Mutating a nanobody against a Trametes DRBM protein

The target is a DRBM domain-containing protein from the fungus Trametes, and the sequence used here may be just one domain of it. The site spans parts of two helices, a pair of strands and the adjoining loops.

Target sequence: MPRYLVELNNYLQKQGQSSALGWTESQTGAGNNILWTMTCKLNGEVMGSATAHQKGAAKEEAARQTLVTLGLLAEGGSAQ

Starting nanobody, 113 residues: QVQLVESGGGLVQPGRSLRLSCAASGYTGSIRSMAWYRQAPGKQRELVASIFSSGFSIYADSVKGRFTISRDNGKNTVYLQMNSLKPEDTAVYYCNVGLGKYWGQGTQVTVSS

Structure prediction before any mutation:
């Protein structure tokens, strides 16, 4: 499986923009149904946000969305 | 309907500058992302630079330090200042808004002696 978080970090380092990267996390649900939401921000602008049962998985998916938002990764459903 | 009107392309000598503009009209609400892409003959379209409403911007490695993207949020207009142009910058330049949703028709930039 590709490591989207690693790709995002490497890209931002090449751009000299690592300090722009920020993360927020939250959880919802109760008992055995707790879900984690990880949101990737660049200079405070939300770039990707994902929810999963594991924080790490949410973070990887949010990083993938961030790469798509930046135009660095193609997604399967490009808009017309 | 959303319309993107590009301007500023042309033929210039290596080492010279051009400034591209793209005005978006018919877009309701704020435009989150505005970008410039380019496509040279026989090549895939590639991202040149992107800028978000916050001012956060990114650049392709090949143009970093030479090109500057900027935007005027009040006019929904994005600009690309292209300095120190090289023959390798020759391409059709496309304006994009909405993360790939709306595209301009393109403006030709040719860098040749």

All structures and binding effects described here are computed, and none has been measured. Numbering is sequential along each chain and follows no antibody scheme.

At the start, the nanobody binds in the model mainly through CDR2, with Arg32 of CDR1 reaching target Glu45 and Leu99 of CDR3 resting on target Thr69. Every mutation is in the binder, and each mutant is compared with the parent sequence, meaning the best design so far.

The first mutant changes arginine 32 to valine. The arginine forms a salt bridge with target Glu45 and a hydrogen bond to the backbone of target Val46. The mutation is predicted to diminish binding and is dropped. No reliable pose emerges, but a short, apolar valine presumably cannot replace either interaction.

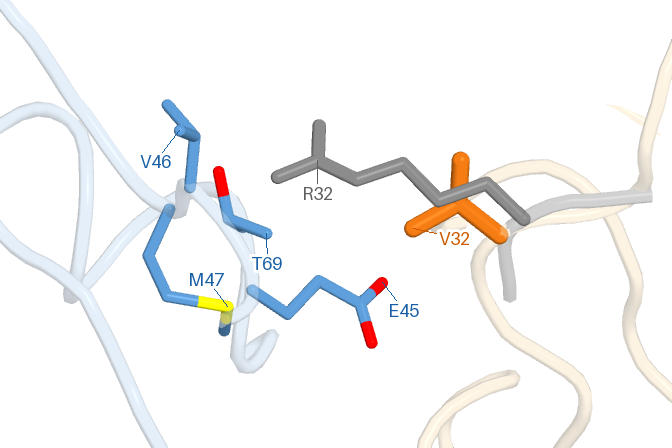
Arginine 32 to valine, with the old side chain gray, the new one orange, and target Glu45, Val46, Met47 and Thr69 blue. Dashes in these pictures mark polar contacts in a single prediction; the text goes by what most predictions agree on, which may be fewer bonds.

In CDR2, serine 54 to glycine alters a residue that lies against target Glu45 and hydrogen-bonds to it through both backbone and side chain. This is a predicted gain, and the mutant becomes the parent sequence. Gly54 keeps the backbone bond, binder Ser53 now bonds to Glu45, and binder Phe56 reaches target Leu70. Glycine may let the loop settle differently in this background.

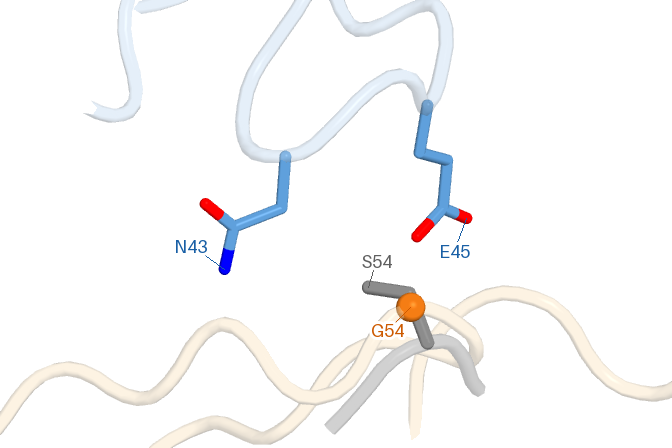
Serine 54 to glycine, beside target Asn43 and Glu45.

Next door, glycine 55 to proline replaces a residue that only grazes target Asn43. The mutant is expected to be a much weaker binder, and the model cannot place it with confidence. Proline probably forbids a backbone conformation that this turn needs.

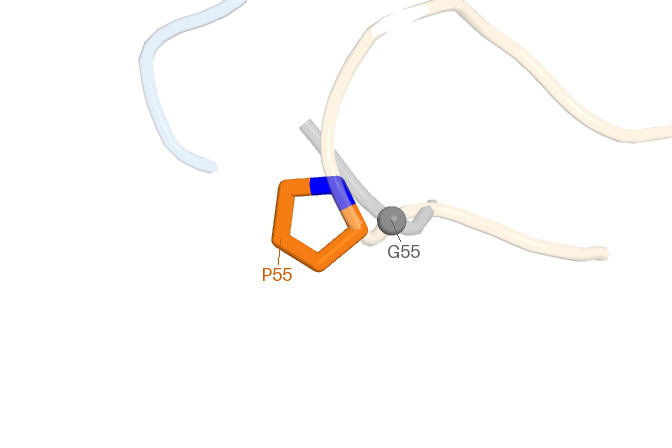
Glycine 55 to proline, with no target residue near enough to draw.

Glycine 100 to tyrosine puts a ring at a CDR3 position with no consistent target contact. Predicted binding is essentially unchanged, so glycine stays. The tyrosine merely brushes target Gly71, apparently too lightly to matter.

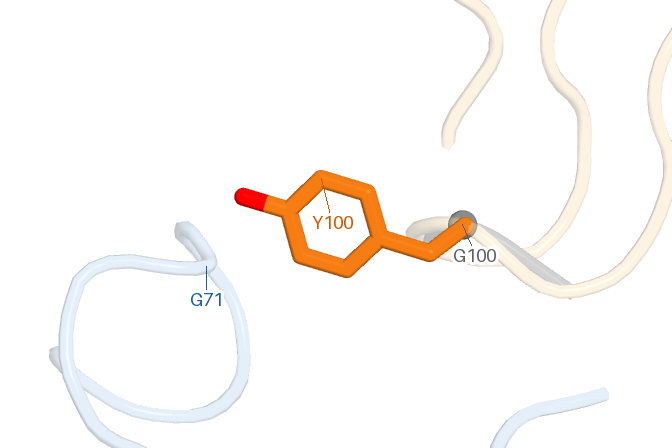
Glycine 100 to tyrosine near target Gly71, with the old binder laid onto the new pose.

A CDR2 double mutant combines phenylalanine 56 to leucine with serine 57 to glutamate. The phenylalanine sits against target Leu12, Gln17, Ala20, Leu42 and Leu70, while the serine backbone bonds to Gln17. The result is a large predicted loss, with no dependable pose. Leucine may fill that mostly hydrophobic patch poorly, though its effect cannot be separated from the glutamate's.

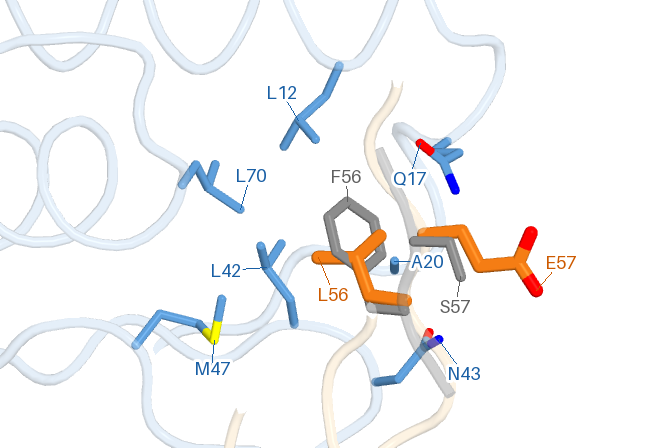
Phenylalanine 56 to leucine and serine 57 to glutamate, laid onto the earlier pose near target Leu12, Gln17, Leu42 and Leu70.

Serine 50 to aspartate changes a CDR2 residue in faint contact with target Leu70. By the model, this mutant is less likely to bind. Its placement is uncertain, but burying a carboxylate beside a leucine would plausibly be costly.

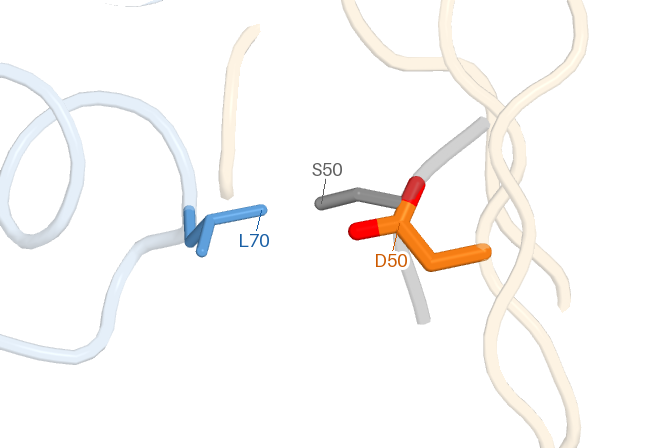
Serine 50 to aspartate, next to target Leu70.

Arginine 32 to lysine comes together with phenylalanine 52 to tryptophan. In the parent sequence, the arginine bonds to the backbone of target Val46, and the CDR2 phenylalanine covers target Met47, Thr69 and Leu70. The prediction hardly moves, and neither mutation is kept. Both replacements preserve those contacts, with Lys32 also leaning on target Glu45 and binder Ile58 on target Gln15. The pair seems to do the same job with similar chemistry.

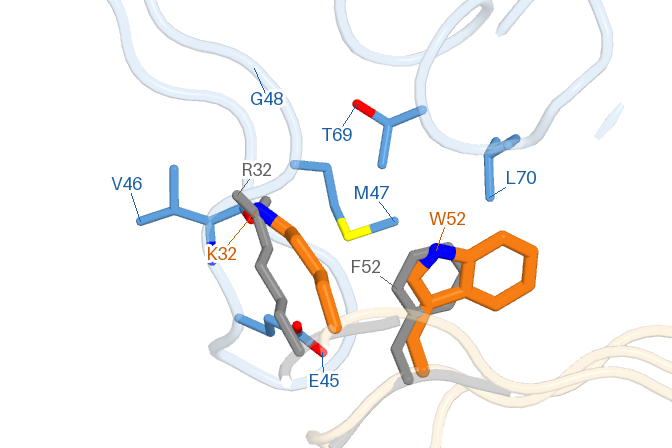
Arginine 32 to lysine and phenylalanine 52 to tryptophan, with target Glu45, Val46, Met47, Thr69 and Leu70.

Phenylalanine 56 to threonine changes only the ring lying among target Leu12, Gln17, Ala20, Leu42 and Leu70. It is predicted to impair binding severely, and no convincing complex results. A small, polar side chain probably leaves the patch uncovered.

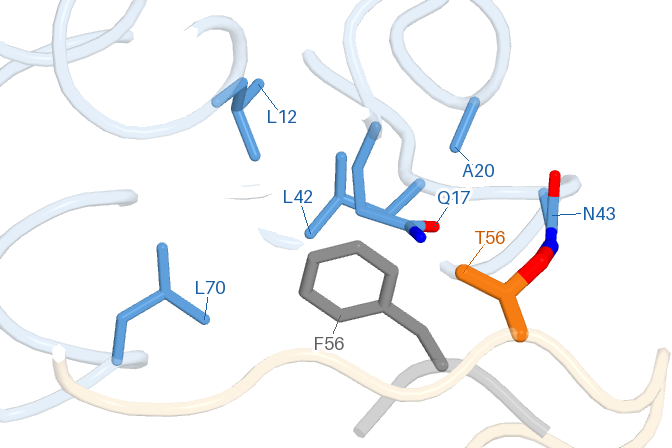
Phenylalanine 56 to threonine, among target Leu12, Gln17, Ala20, Leu42 and Leu70.

Serine 53 to isoleucine replaces a CDR2 residue whose backbone and hydroxyl both bond to target Glu45. A weaker binder is expected. The pose is unresolved, but the likely cost is trading a hydrogen bond for apolar bulk beside a charge.

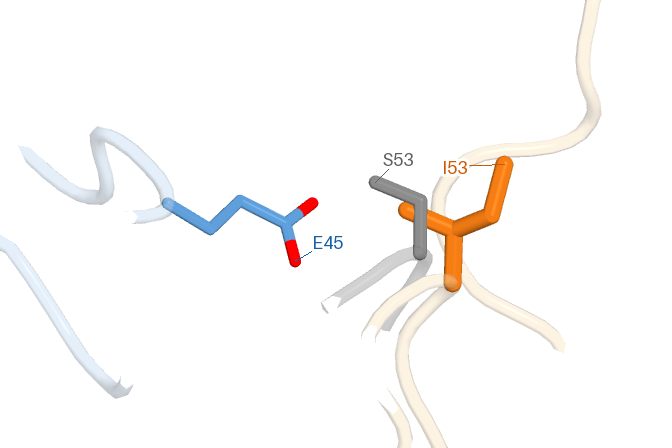
Serine 53 to isoleucine, beside target Glu45.

The next mutant pairs serine 57 to threonine with isoleucine 58 to alanine. The serine backbone bonds to target Gln17, and the isoleucine rests on target Tyr11 and Leu70. Together they are predicted to boost binding greatly, and both enter the parent sequence. Thr57 keeps the Gln17 bond, while Ala58 retains only Leu70. Elsewhere, binder Leu47 meets target Leu72, binder Ser50 bonds to the backbone of target Leu70, and the backbone of binder Tyr59 bonds to target Tyr11, although binder Ser53 loses its backbone bond to Glu45. The smaller alanine may let this face sit closer, but neither mutation can be credited alone.

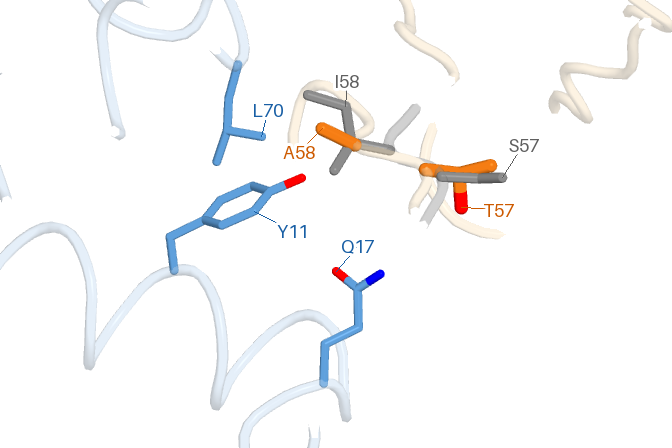
Serine 57 to threonine and isoleucine 58 to alanine, with target Tyr11, Gln17 and Leu70.

Glycine 54 to isoleucine adds a side chain where only the backbone bonds to target Glu45. The model makes this mutant far less likely to bind. Ile54 keeps the bond and presses against Glu45, while binder Phe56 loses a contact with target Met47. Those changes hardly explain so large an effect; perhaps a beta-branched residue strains the turn.

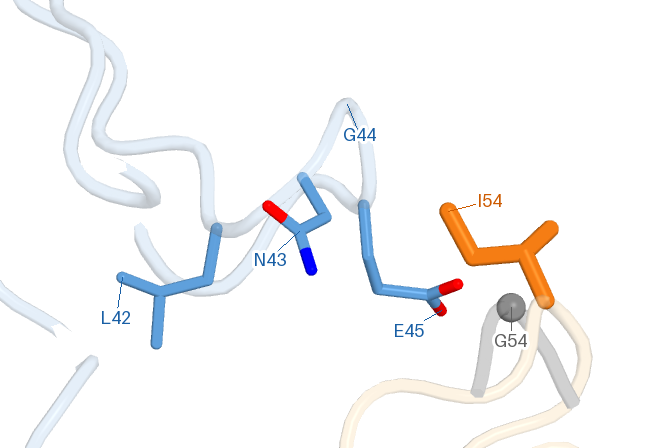
Glycine 54 to isoleucine, near target Leu42, Asn43, Gly44 and Glu45.

Glycine 54 to serine restores the starting residue at that same backbone contact with target Glu45. Predicted binding stays about level, and glycine remains. The serine regains its side-chain bond and packing with Glu45, which binder Phe52 also touches. Glycine's earlier advantage therefore seems to depend on the surrounding sequence.

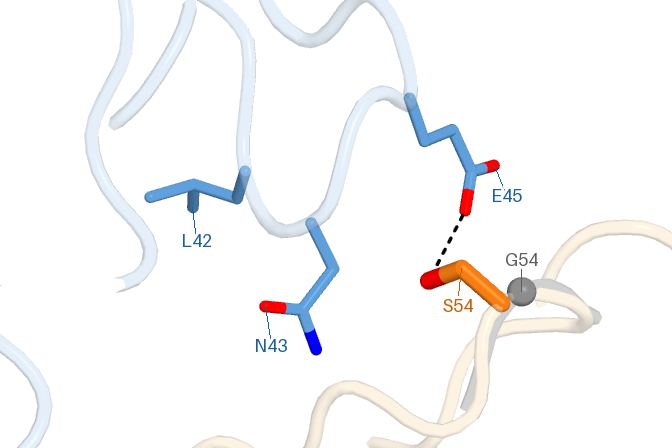
Glycine 54 to serine, near target Leu42, Asn43 and Glu45.

Glycine 54 to lysine brings a positive charge to the backbone contact with target Glu45. There is no appreciable predicted change, and the parent sequence stands. Lys54 keeps the bond and lies along Glu45 without forming a salt bridge. Since a long side chain fits, isoleucine's problem is more plausibly shape than size.

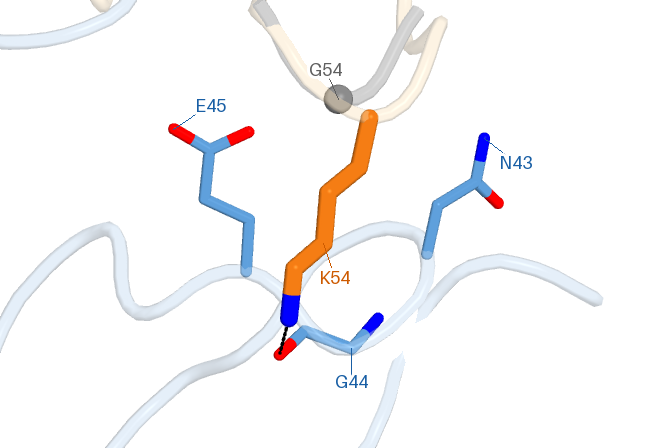
Glycine 54 to lysine, near target Asn43, Gly44 and Glu45.

Glycine 100 to tyrosine now recurs in the current parent sequence, where the glycine still has no stable target contact. This time it is predicted to improve binding and is carried forward. Tyr100 lies against target Val68 and hydrogen-bonds to its backbone. The intervening mutations at binder positions 57 and 58 may have shifted the nanobody enough to bring that helix end within reach.

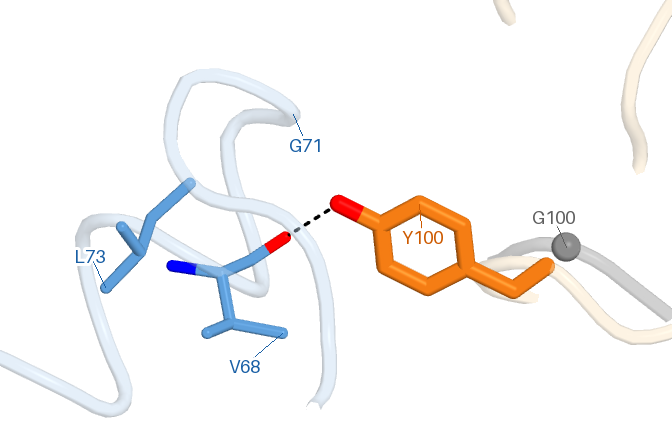
Glycine 100 to tyrosine, with target Val68, Gly71 and Leu73.

Serine 50 to tryptophan replaces the hydroxyl now bonded to the backbone of target Leu70. The predicted loss is large, and the model finds no trustworthy pose. There is probably no room for an indole where the two proteins approach so closely.

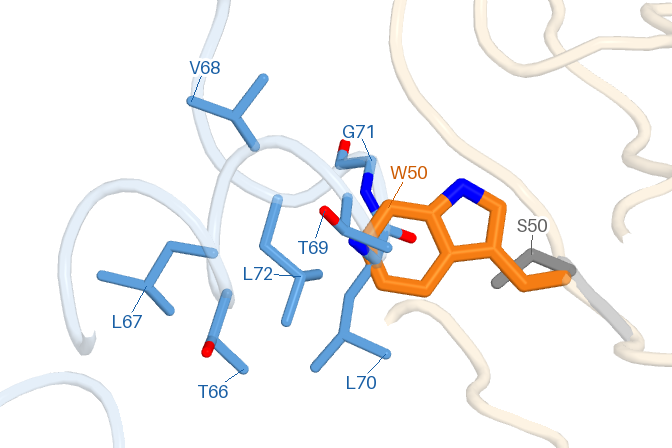
Serine 50 to tryptophan, laid onto the earlier pose beside target Thr66 through Leu72.

Threonine 57 to isoleucine changes a residue that holds target Gln17 through its backbone. The mutant is expected to be a stronger binder and becomes the parent sequence. Ile57 makes the same bond and nothing new, so the contacts do not explain the gain. Isoleucine might help steady the extended backbone.

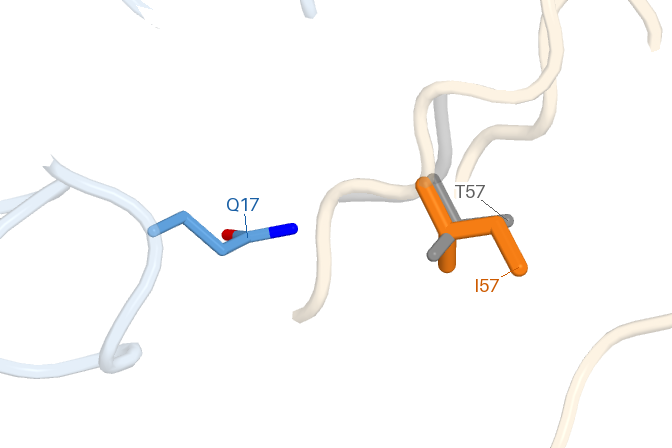
Threonine 57 to isoleucine, beside target Gln17.

Serine 50 to alanine removes the hydroxyl that bonds to the backbone of target Leu70. The mutation is about neutral in the model and is not adopted. Ala50 only skims Leu70, and binder Ala58 loses its contact there, while binder Tyr37 picks up target Gly71. Given the aspartate and tryptophan results, being small and uncharged seems to matter more here than the hydrogen bond.

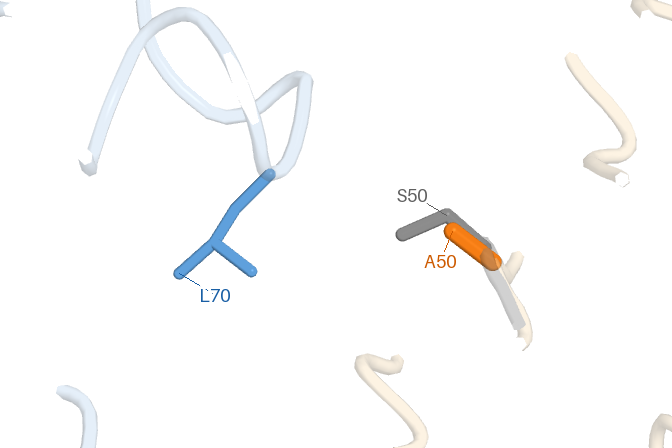
Serine 50 to alanine, next to target Leu70.

Glycine 54 to proline is paired with phenylalanine 56 to tyrosine. The glycine backbone bonds to target Glu45, and the ring contacts target Leu12, Gln17, Ala20, Leu42 and Leu70. The pair is predicted to diminish binding sharply, leaving no well-defined complex. Proline lacks the amide hydrogen that likely makes the bond, and tyrosine may push a hydroxyl into apolar surroundings. Either or both could be responsible.

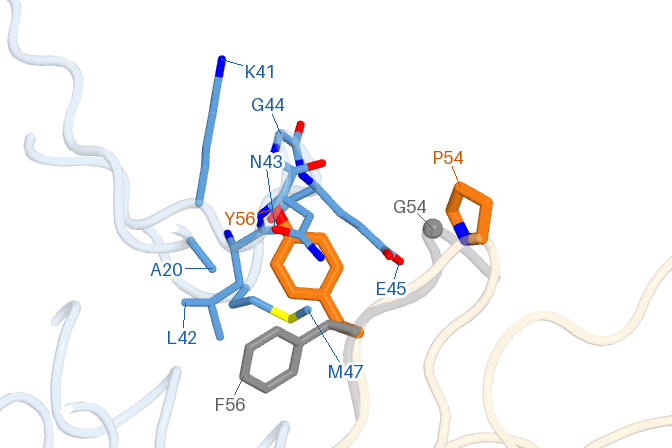
Glycine 54 to proline and phenylalanine 56 to tyrosine, laid onto the earlier pose near target Ala20, Leu42, Glu45 and Met47.

Phenylalanine 56 to arginine exchanges the ring on that same patch, around target Leu12, Leu42 and Leu70, for a flexible cation. A far weaker binder is expected, and its pose cannot be assigned reliably. As with threonine, the likely cause is lost hydrophobic packing, here with the added cost of burying a charge.

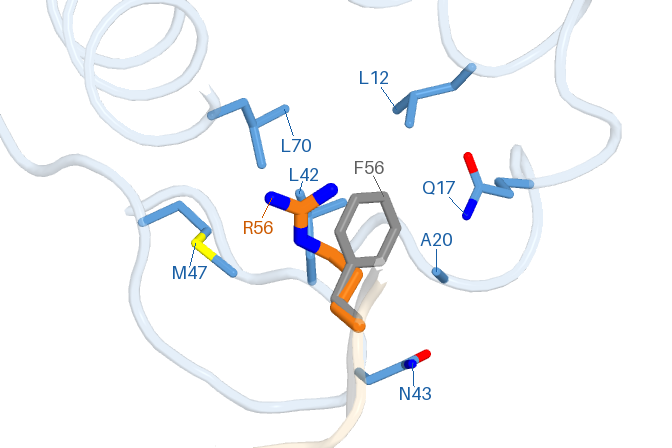
Phenylalanine 56 to arginine, laid onto the earlier pose among target Leu12, Gln17, Ala20, Leu42 and Leu70.

The best design overall carries serine 54 to glycine, serine 57 to isoleucine, isoleucine 58 to alanine and glycine 100 to tyrosine. It is expected to be a much stronger binder than the starting nanobody, and its interface is modelled with confidence.

Final sequence: QVQLVESGGGLVQPGRSLRLSCAASGYTGSIRSMAWYRQAPGKQRELVASIFSGGFIAYADSVKGRFTISRDNGKNTVYLQMNSLKPEDTAVYYCNVGLYKYWGQGTQVTVSS

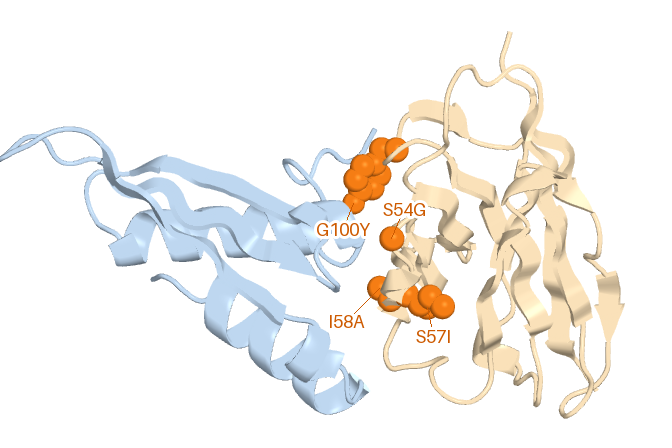
The final complex, with the target pale blue, the binder pale orange, and side chains that differ from the start as orange spheres.

Against this target, the predictions favor an interface built around CDR2. Binder Phe56 covers the patch formed by target Leu12, Gln17, Ala20, Leu42 and Leu70, and every mutant that replaces it, alone or in a pair, shows a large predicted loss. Beside it, the model favors an aromatic at binder position 52 over target Met47, Thr69 and Leu70, and a long, basic residue at position 32 for target Glu45 and Val46. The binder's turn near Glu45 does well with serine at 53, glycine at 55, and glycine, serine or lysine at 54.

Where the binder approaches target Leu70, the predictions favor serine or alanine at position 50, along with the combination of Ile57 and Ala58. In that setting, binder Tyr100 reaches target Val68 while Leu99 rests on target Thr69. The rim has further contacts that no mutation tests: binder Leu47 with target Gly71 and Leu72, the backbone of binder Tyr59 with target Tyr11 and Gln15, binder Asp61 in a salt bridge with target Lys14, and both Asp61 and binder Lys64 with target Gln15. On the binder, the predictions argue against valine at 32, bulk or negative charge at 50, isoleucine at 53 or 54, proline in the CDR2 turn, and a polar or charged residue in place of Phe56.